# Mutating an antibody against a DUF736 protein

A proline on a strand, with aromatic and aliphatic residues nearby, marks this site on the DUF736 domain-containing protein from an unclassified Micavibrio. The binder is an antibody Fv. All structures and binding outcomes here come from computation, not experiment.

Target: MSIIANMKKQENGSFEGKLKTATLNLHLKLQPIGDAEANDNKPDFRAKIGSFEAGAGWNKISDNQNPYISVQIDAPEFPNPIYANLVQKDDQYILIWSRQN

Starting design: VH: DVQLQESGPSLVKPSQTLSLTCSVTGDSVTNRHWSWIRKFPGNRLEYMGYVTLGGSAFYNPSLKSRISITRDTSKNQYYLDLNSVTTEDTATYYCANNALAYWGQGTLVTVSA VL: DIVLTQSPATLSVTPGNSVSLSCRASQSVSNNLHWYQQKSHESPRLLIKAASTLASGIPSRFSGSGSGTDFTLSINSVETEDFGMYFCQQHTLSGSTFGGGTKLEIK

Folding the sequences together gives this model.
Amino acid sequence: MSIIANMKKQENGSFEGKLKTATLNLHLKLQPIGDAEANDNKPDFRAKIGSFEAGAGWNKISDNQNPYISVQIDAPEFPNPIYANLVQKDDQYILIWSRQN
Amino acid sequence: DVQLQESGPSLVKPSQTLSLTCSVTGDSVTNRHWSWIRKFPGNRLEYMGYVTLGGSAFYNPSLKSRISITRDTSKNQYYLDLNSVTTEDTATYYCANNALAYWGQGTLVTVSA
Amino acid sequence: DIVLTQSPATLSVTPGNSVSLSCRASQSVSNNLHWYQQKSHESPRLLIKAASTLASGIPSRFSGSGSGTDFTLSINSVETEDFGMYFCQQHTLSGSTFGGGTKLEIK
Repeated sequence: MSIIANMKKQENGSFEGKLKTATLNLHLKLQPIGDAEANDNKPDFRAKIGSFEAGAGWNKISDNQNPYISVQIDAPEFPNPIYANLVQKDDQYILIWSRQN
Repeated sequence: DVQLQESGPSLVKPSQTLSLTCSVTGDSVTNRHWSWIRKFPGNRLEYMGYVTLGGSAFYNPSLKSRISITRDTSKNQYYLDLNSVTTEDTATYYCANNALAYWGQGTLVTVSA
Repeated sequence: DIVLTQSPATLSVTPGNSVSLSCRASQSVSNNLHWYQQKSHESPRLLIKAASTLASGIPSRFSGSGSGTDFTLSINSVETEDFGMYFCQQHTLSGSTFGGGTKLEIK
């Protein structure tokens, strides 16, 4: 498992940071889905890279009851979607990537 | 059969540290995440933070410079320390599991000169 | 922080009638919304977890609905032991917060 971003929580509830991997250096933003756009079967966050809508995030709770955000992003230049979890470590928020099945 | 019981002083002076103990019976303190919640006069509830089954702690940002939640696995207890209290910290303090299904009876702590 | 707004602040009801209590979140929380009852001189009691799941030992006259930002606690045929305070709570990576509560009182 690898840390691919350090994110900061903003006052409006968004999370922002740089997605850094071997080849990527992108500005990633998780925007909360507000009251006007929410419905029952939707993500809790829009994931954006710049102005590009790259994916989504879902509020989750782990088996040991730690809250996290499950993030899925994709773009035409990605060979596969990126699946990662945003978790809190001390006063920081880190996006942790692992190879998915 | 999980039971929780708060203990500690009922009166604390301003600028001192408020220290409370939660005694857990019916489960090991290492098997769950454990929380502190307080209820202010006027029925406002505030989630203060929790300690994980692994011993890490997570805090409400409004308290992060003043709060510490720790545990002692040998005593099956976990603790709240709140530094530099003011009269605005007067509240009933509850311990609970992090799912908030099991609650202690609560202990009123008054902060007064 | 995710703000939970409960309405009404006070609800007066005659026993036997049905009521609905509202909780609105300032941002989507999926179904991570829980309901609690607190009677005078008692600790809070979990009623509904995950928006709609009845907690163990809770009478079936209680029910919950909603997802995302709008949630409802319903009490069918209110009984005298139901009077007290009702709170909603959310717990996500964005933090954990409670609503301001609804007082259910006898009319």

Numbering is sequential along each chain and follows no antibody scheme. At the start, that proline, target Pro67, meets light-chain His91 and Leu93, while heavy-chain His33 lies against target Asn64, Gln65 and Asn66. Each design is made from and compared with the reference, the best design so far.

## Light-chain T92S

What comes of light-chain T92S? Predicted binding is weaker, and the starting design remains the reference. Thr92, in CDR-L3, rests against target Asn59. Serine keeps the hydroxyl but lacks the methyl group, which may supply useful packing, although the mutant cannot be placed reliably on the target.

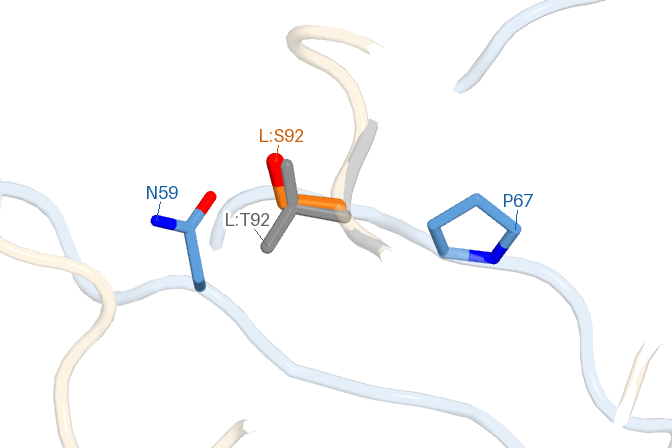
Light-chain T92S, with the old side chain in gray, the new one in orange, and target Asn59 and Pro67 in blue. Each close-up shows one of several predicted models, with close polar atoms joined by dashes; the description keeps to bonds found in a majority of the models.

## Light-chain L93S and S94D

How do light-chain L93S and S94D fare together? They are expected to hurt. Leu93 nestles in a largely hydrophobic target patch that includes Phe15, Pro67, Tyr68, Ile69, Leu86 and Tyr93, while the Ser94 backbone hydrogen-bonds to target Lys9. Serine is probably too small and polar for that patch, but the new contacts are uncertain and neither mutation is isolated.

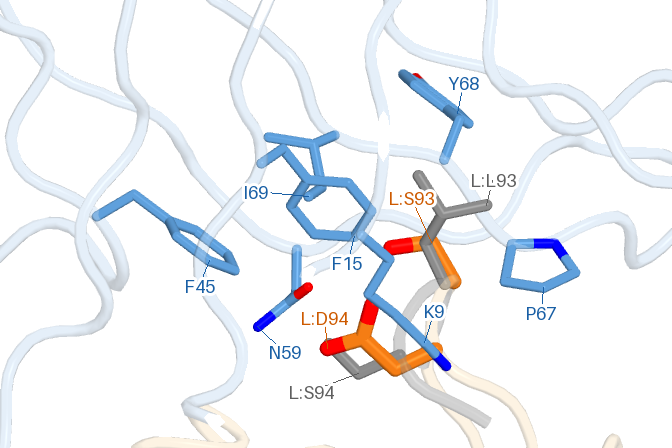
Light-chain L93S and S94D laid onto the reference pose, near target Lys9, Phe15, Pro67 and Ile69.

## Heavy-chain N98G

What does heavy-chain N98G do? Predicted binding is far stronger, and this design becomes the reference. Asn98, in CDR-H3, only grazes target Gln65, and glycine makes no lasting contact. Contacts therefore do not explain the gain; perhaps glycine's flexible backbone lets the loop settle more comfortably.

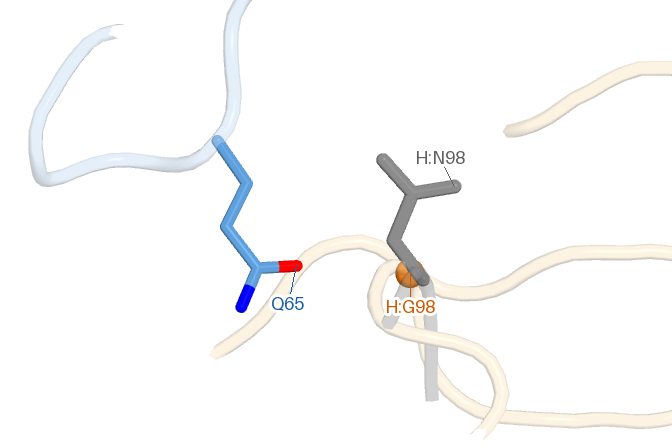
Heavy-chain N98G beside target Gln65.

## Light-chain N32D and S94E

What if light-chain N32D and S94E add negative charge? This design is expected to be a much weaker binder. In the reference, Asn32 hydrogen-bonds to the backbone of target Asn59, and the Ser94 backbone bonds to target Lys9. Aspartate lacks asparagine's hydrogen-bond donor, a possible cause, but the mutant has no dependable pose and either mutation could be responsible.

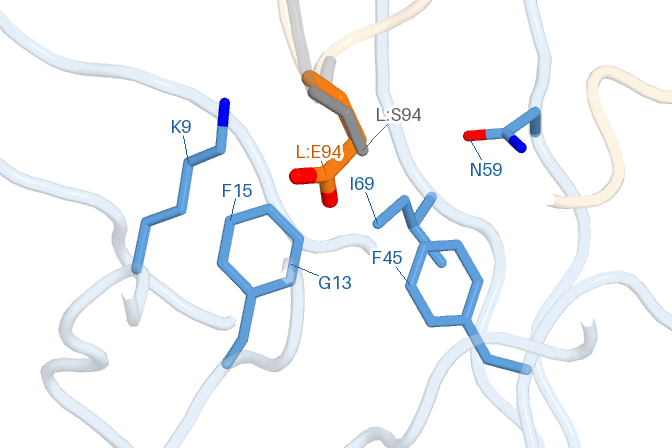
Light-chain S94E laid onto the reference pose, near target Lys9, Phe15 and Phe45.

## Heavy-chain H33T and light-chain L93S

How does heavy-chain H33T with light-chain L93S compare? It is far inferior by the score. His33 hydrogen-bonds to target Asn66 and the Asn64 backbone, and leans on Gln65. The mutant's placement is unresolved, but threonine may be too short for those bonds, while serine gives up leucine's hydrophobic bulk.

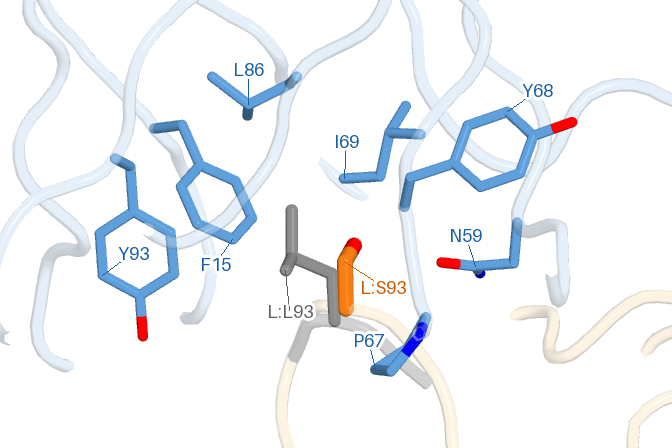
Light-chain L93S laid onto the reference pose, among target Phe15, Pro67, Ile69, Leu86 and Tyr93.

## Light-chain T92N

Does light-chain T92N help or hurt? It is expected to hurt greatly. Thr92 lies against target Asn59, whereas the asparagine mutant yields no trustworthy arrangement. Since serine also falls short, threonine's branched shape may matter more than polarity alone.

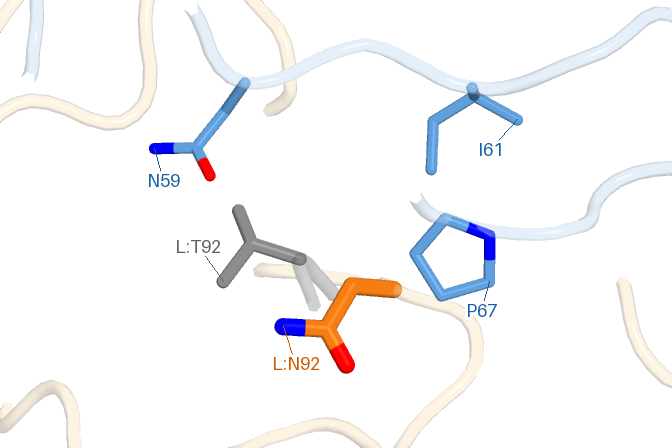
Light-chain T92N laid onto the reference pose, beside target Asn59, Ile61 and Pro67.

## Heavy-chain N31S and light-chain H91F

What follows from heavy-chain N31S with light-chain H91F? The design is superior by the score, and both mutations enter the reference. Heavy-chain position 31 makes no stable contact before or after. Light-chain His91 only brushes target Ile61 and Pro67, whereas Phe91 sits against Pro67, and light-chain Thr69 gains contact with target Gly34. Aromatic rings pair well with proline, a plausible contribution that this design does not isolate.

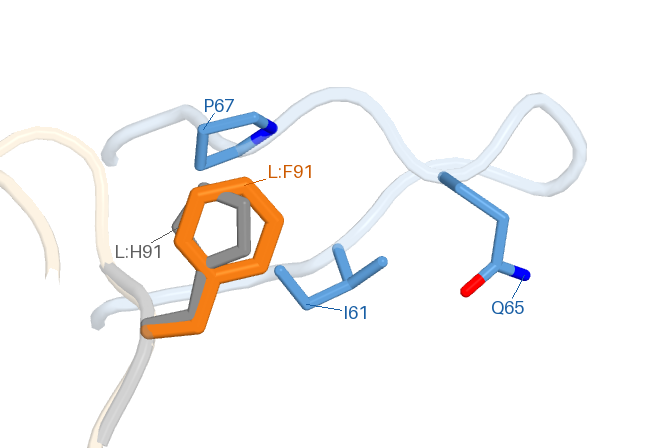
Light-chain H91F with target Ile61, Gln65 and Pro67.

## Light-chain L93Q and S94P

Where do light-chain L93Q and S94P lead? Predicted binding is much weaker, and no reliable complex emerges. Glutamine would bring a polar amide to Leu93's hydrophobic patch. Proline restricts the backbone and might disturb the bond from position 94 to target Lys9.

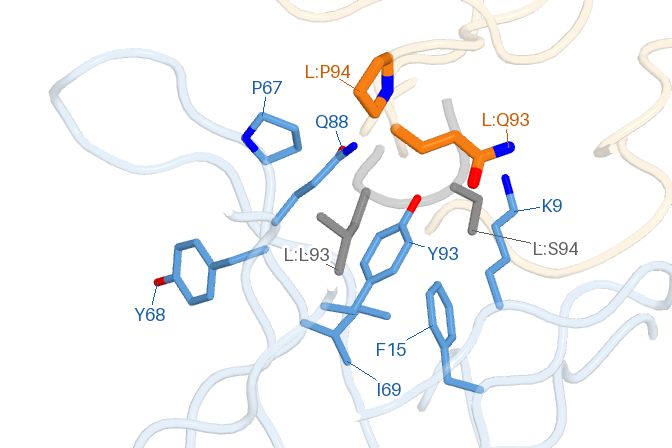
Light-chain L93Q and S94P laid onto the reference pose, near target Lys9, Phe15, Pro67 and Tyr93.

## Light-chain L93M

What about light-chain L93M alone? It is far inferior by the score, and the mutant's contacts cannot be assigned with confidence. Methionine is hydrophobic too, but longer and unbranched, so the patch around target Ile69 and Leu86 appears to favor leucine's shape.

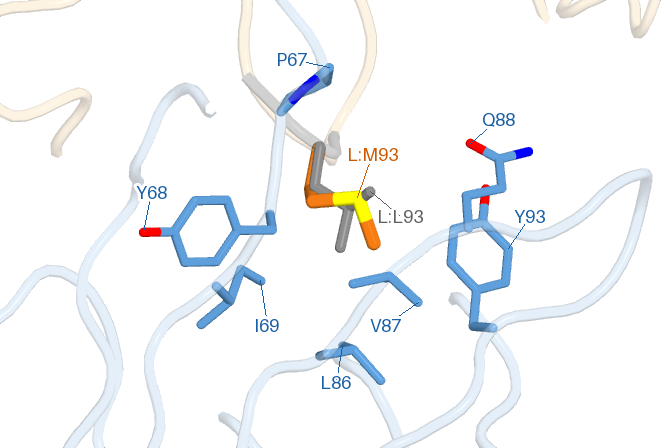
Light-chain L93M with target Pro67, Tyr68, Ile69, Leu86 and Tyr93.

## Light-chain S30N and F91I

How do light-chain S30N and F91I perform? The design is expected to be a far weaker binder. Asn30 keeps serine's hydrogen bonds to target Asp44 and adds one to the Asn59 backbone. Ile91 retains contact with target Pro67 and, along with light-chain Asn32, gains target Ile61, while light-chain Thr69 loses target Gly34. These changes, mostly gains, do not explain the result.

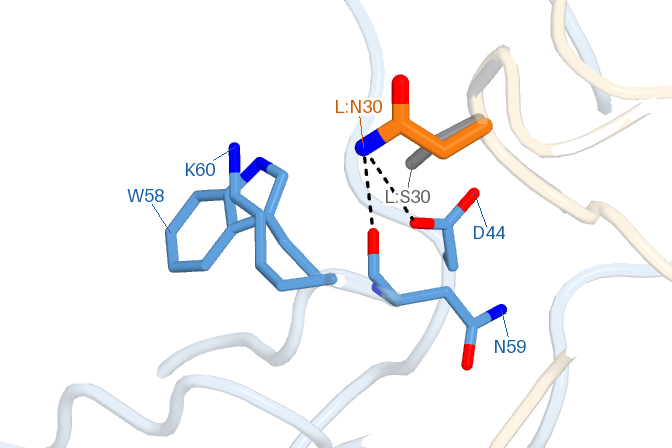
Light-chain S30N with target Asp44, Trp58, Asn59 and Lys60.

## Light-chain V29I and L93M

What happens when light-chain V29I accompanies L93M? The pair is expected to hurt substantially. Ile29, like valine, only skims target Asp44 and Asn59. Met93 meets the same target residues as leucine, and light-chain Thr69 loses target Gly34. The contacts reveal little, but the result for L93M alone makes methionine the likelier cause.

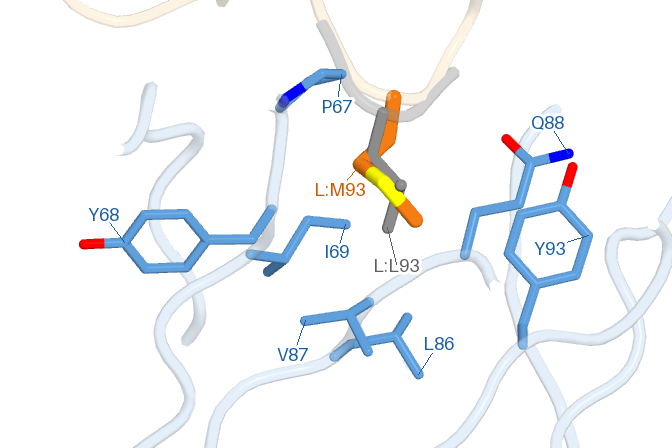
Light-chain L93M beside target Pro67, Ile69, Leu86, Val87 and Gln88.

## Heavy-chain H33N and F58R

What is the effect of heavy-chain H33N and F58R? The design is expected to be a stronger binder and becomes the reference. Asn33 keeps histidine's bonds to target Asn64 and Asn66, and replaces packing against Gln65 with a hydrogen bond to its backbone. Arg58 lies along target Gln88, as phenylalanine does, and also bonds to its backbone. Either new bond may contribute.

Elsewhere, heavy-chain Leu53 and Ala99 gain contact with target Asn64 and Gln65, respectively, and light-chain Thr69 trades target Gly34 for Ala38.

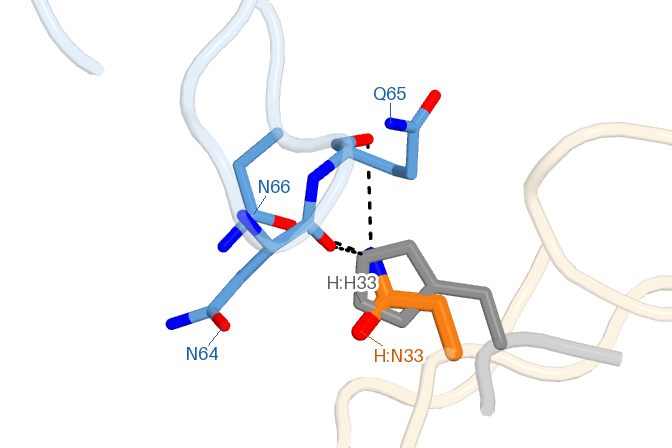
Heavy-chain H33N with target Asn64, Gln65 and Asn66.

## Heavy-chain G54S

How does heavy-chain G54S fare? Predicted binding is about the same, so the reference keeps glycine. Neither residue holds a target contact from this CDR-H2 position. A hydrogen bond appears between light-chain Ser67 and target Asp40, without evident benefit.

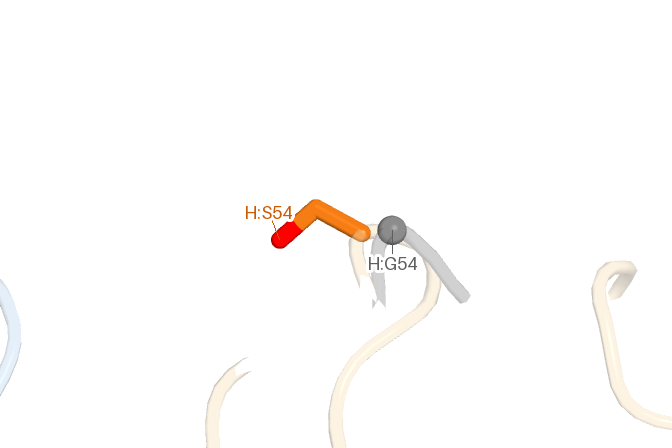
Heavy-chain G54S, with no target residue close enough to draw.

## Light-chain F91R

What does light-chain F91R bring? It is roughly level by the score, and Phe91 stays. Arginine exchanges packing against target Ile61 and Pro67 for a hydrogen bond to Gln65, while heavy-chain Asn33 loses its bond to that residue's backbone. The gain and losses may cancel.

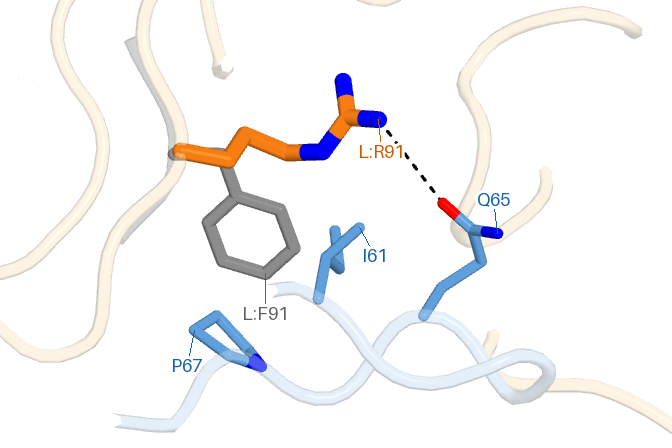
Light-chain F91R with target Ile61, Gln65 and Pro67.

## Heavy-chain L53F and light-chain N32D

How does heavy-chain L53F combine with light-chain N32D? Predicted binding is far weaker, and the mutant's position on the target is uncertain. Phenylalanine may crowd target Asn64, where Leu53 rests, and aspartate may forfeit Asn32's bond to the target Asn59 backbone. Both designs containing N32D fare poorly, though neither tests it alone.

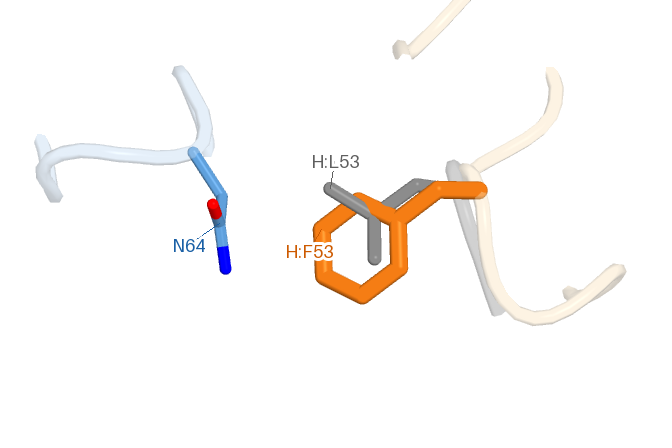
Heavy-chain L53F laid onto the reference pose, beside target Asn64.

## The resulting design

The best design carries heavy-chain N31S, H33N, F58R and N98G with light-chain H91F. Its interface is confidently modelled, and its predicted binding is far stronger than at the start.

Final design: VH: DVQLQESGPSLVKPSQTLSLTCSVTGDSVTSRNWSWIRKFPGNRLEYMGYVTLGGSARYNPSLKSRISITRDTSKNQYYLDLNSVTTEDTATYYCANGALAYWGQGTLVTVSA VL: DIVLTQSPATLSVTPGNSVSLSCRASQSVSNNLHWYQQKSHESPRLLIKAASTLASGIPSRFSGSGSGTDFTLSINSVETEDFGMYFCQQFTLSGSTFGGGTKLEIK

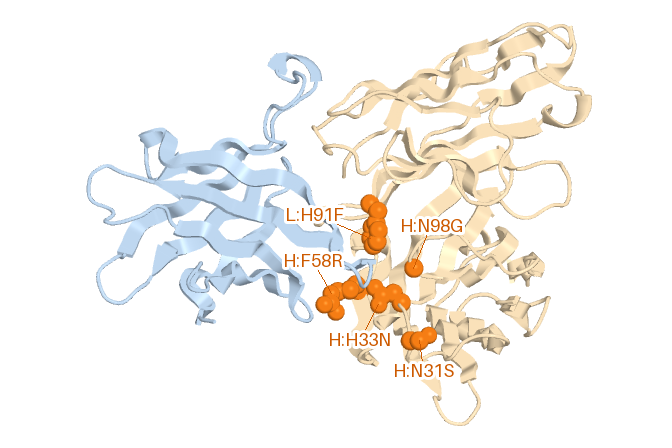
The final complex, with the target pale blue, the binder pale orange, and side chains that differ from the start as orange spheres.

## What this target wants

On the light chain, the predictions favor branched, hydrophobic Leu93 in the patch around target Pro67 and Ile69, with Thr92 against target Asn59. Small, polar Ser28 and Ser30 hydrogen-bond to target Asp44, and Asn32 offers a neutral amide to the target Asn59 backbone. Position 91 accepts either phenylalanine for packing or arginine for hydrogen bonding.

On the heavy chain, they favor glycine at 98 and, as a pair, Asn33 and Arg58, whose polar ends reach the target backbone at Asn64, Gln65 and Gln88.

The predictions argue against replacing light-chain Leu93, even with methionine, or changing Thr92 to serine or asparagine. Light-chain N32D, acidic residues or proline at light-chain 94, light-chain S30N with F91I, and heavy-chain L53F also warrant caution, although that evidence comes only from paired mutations.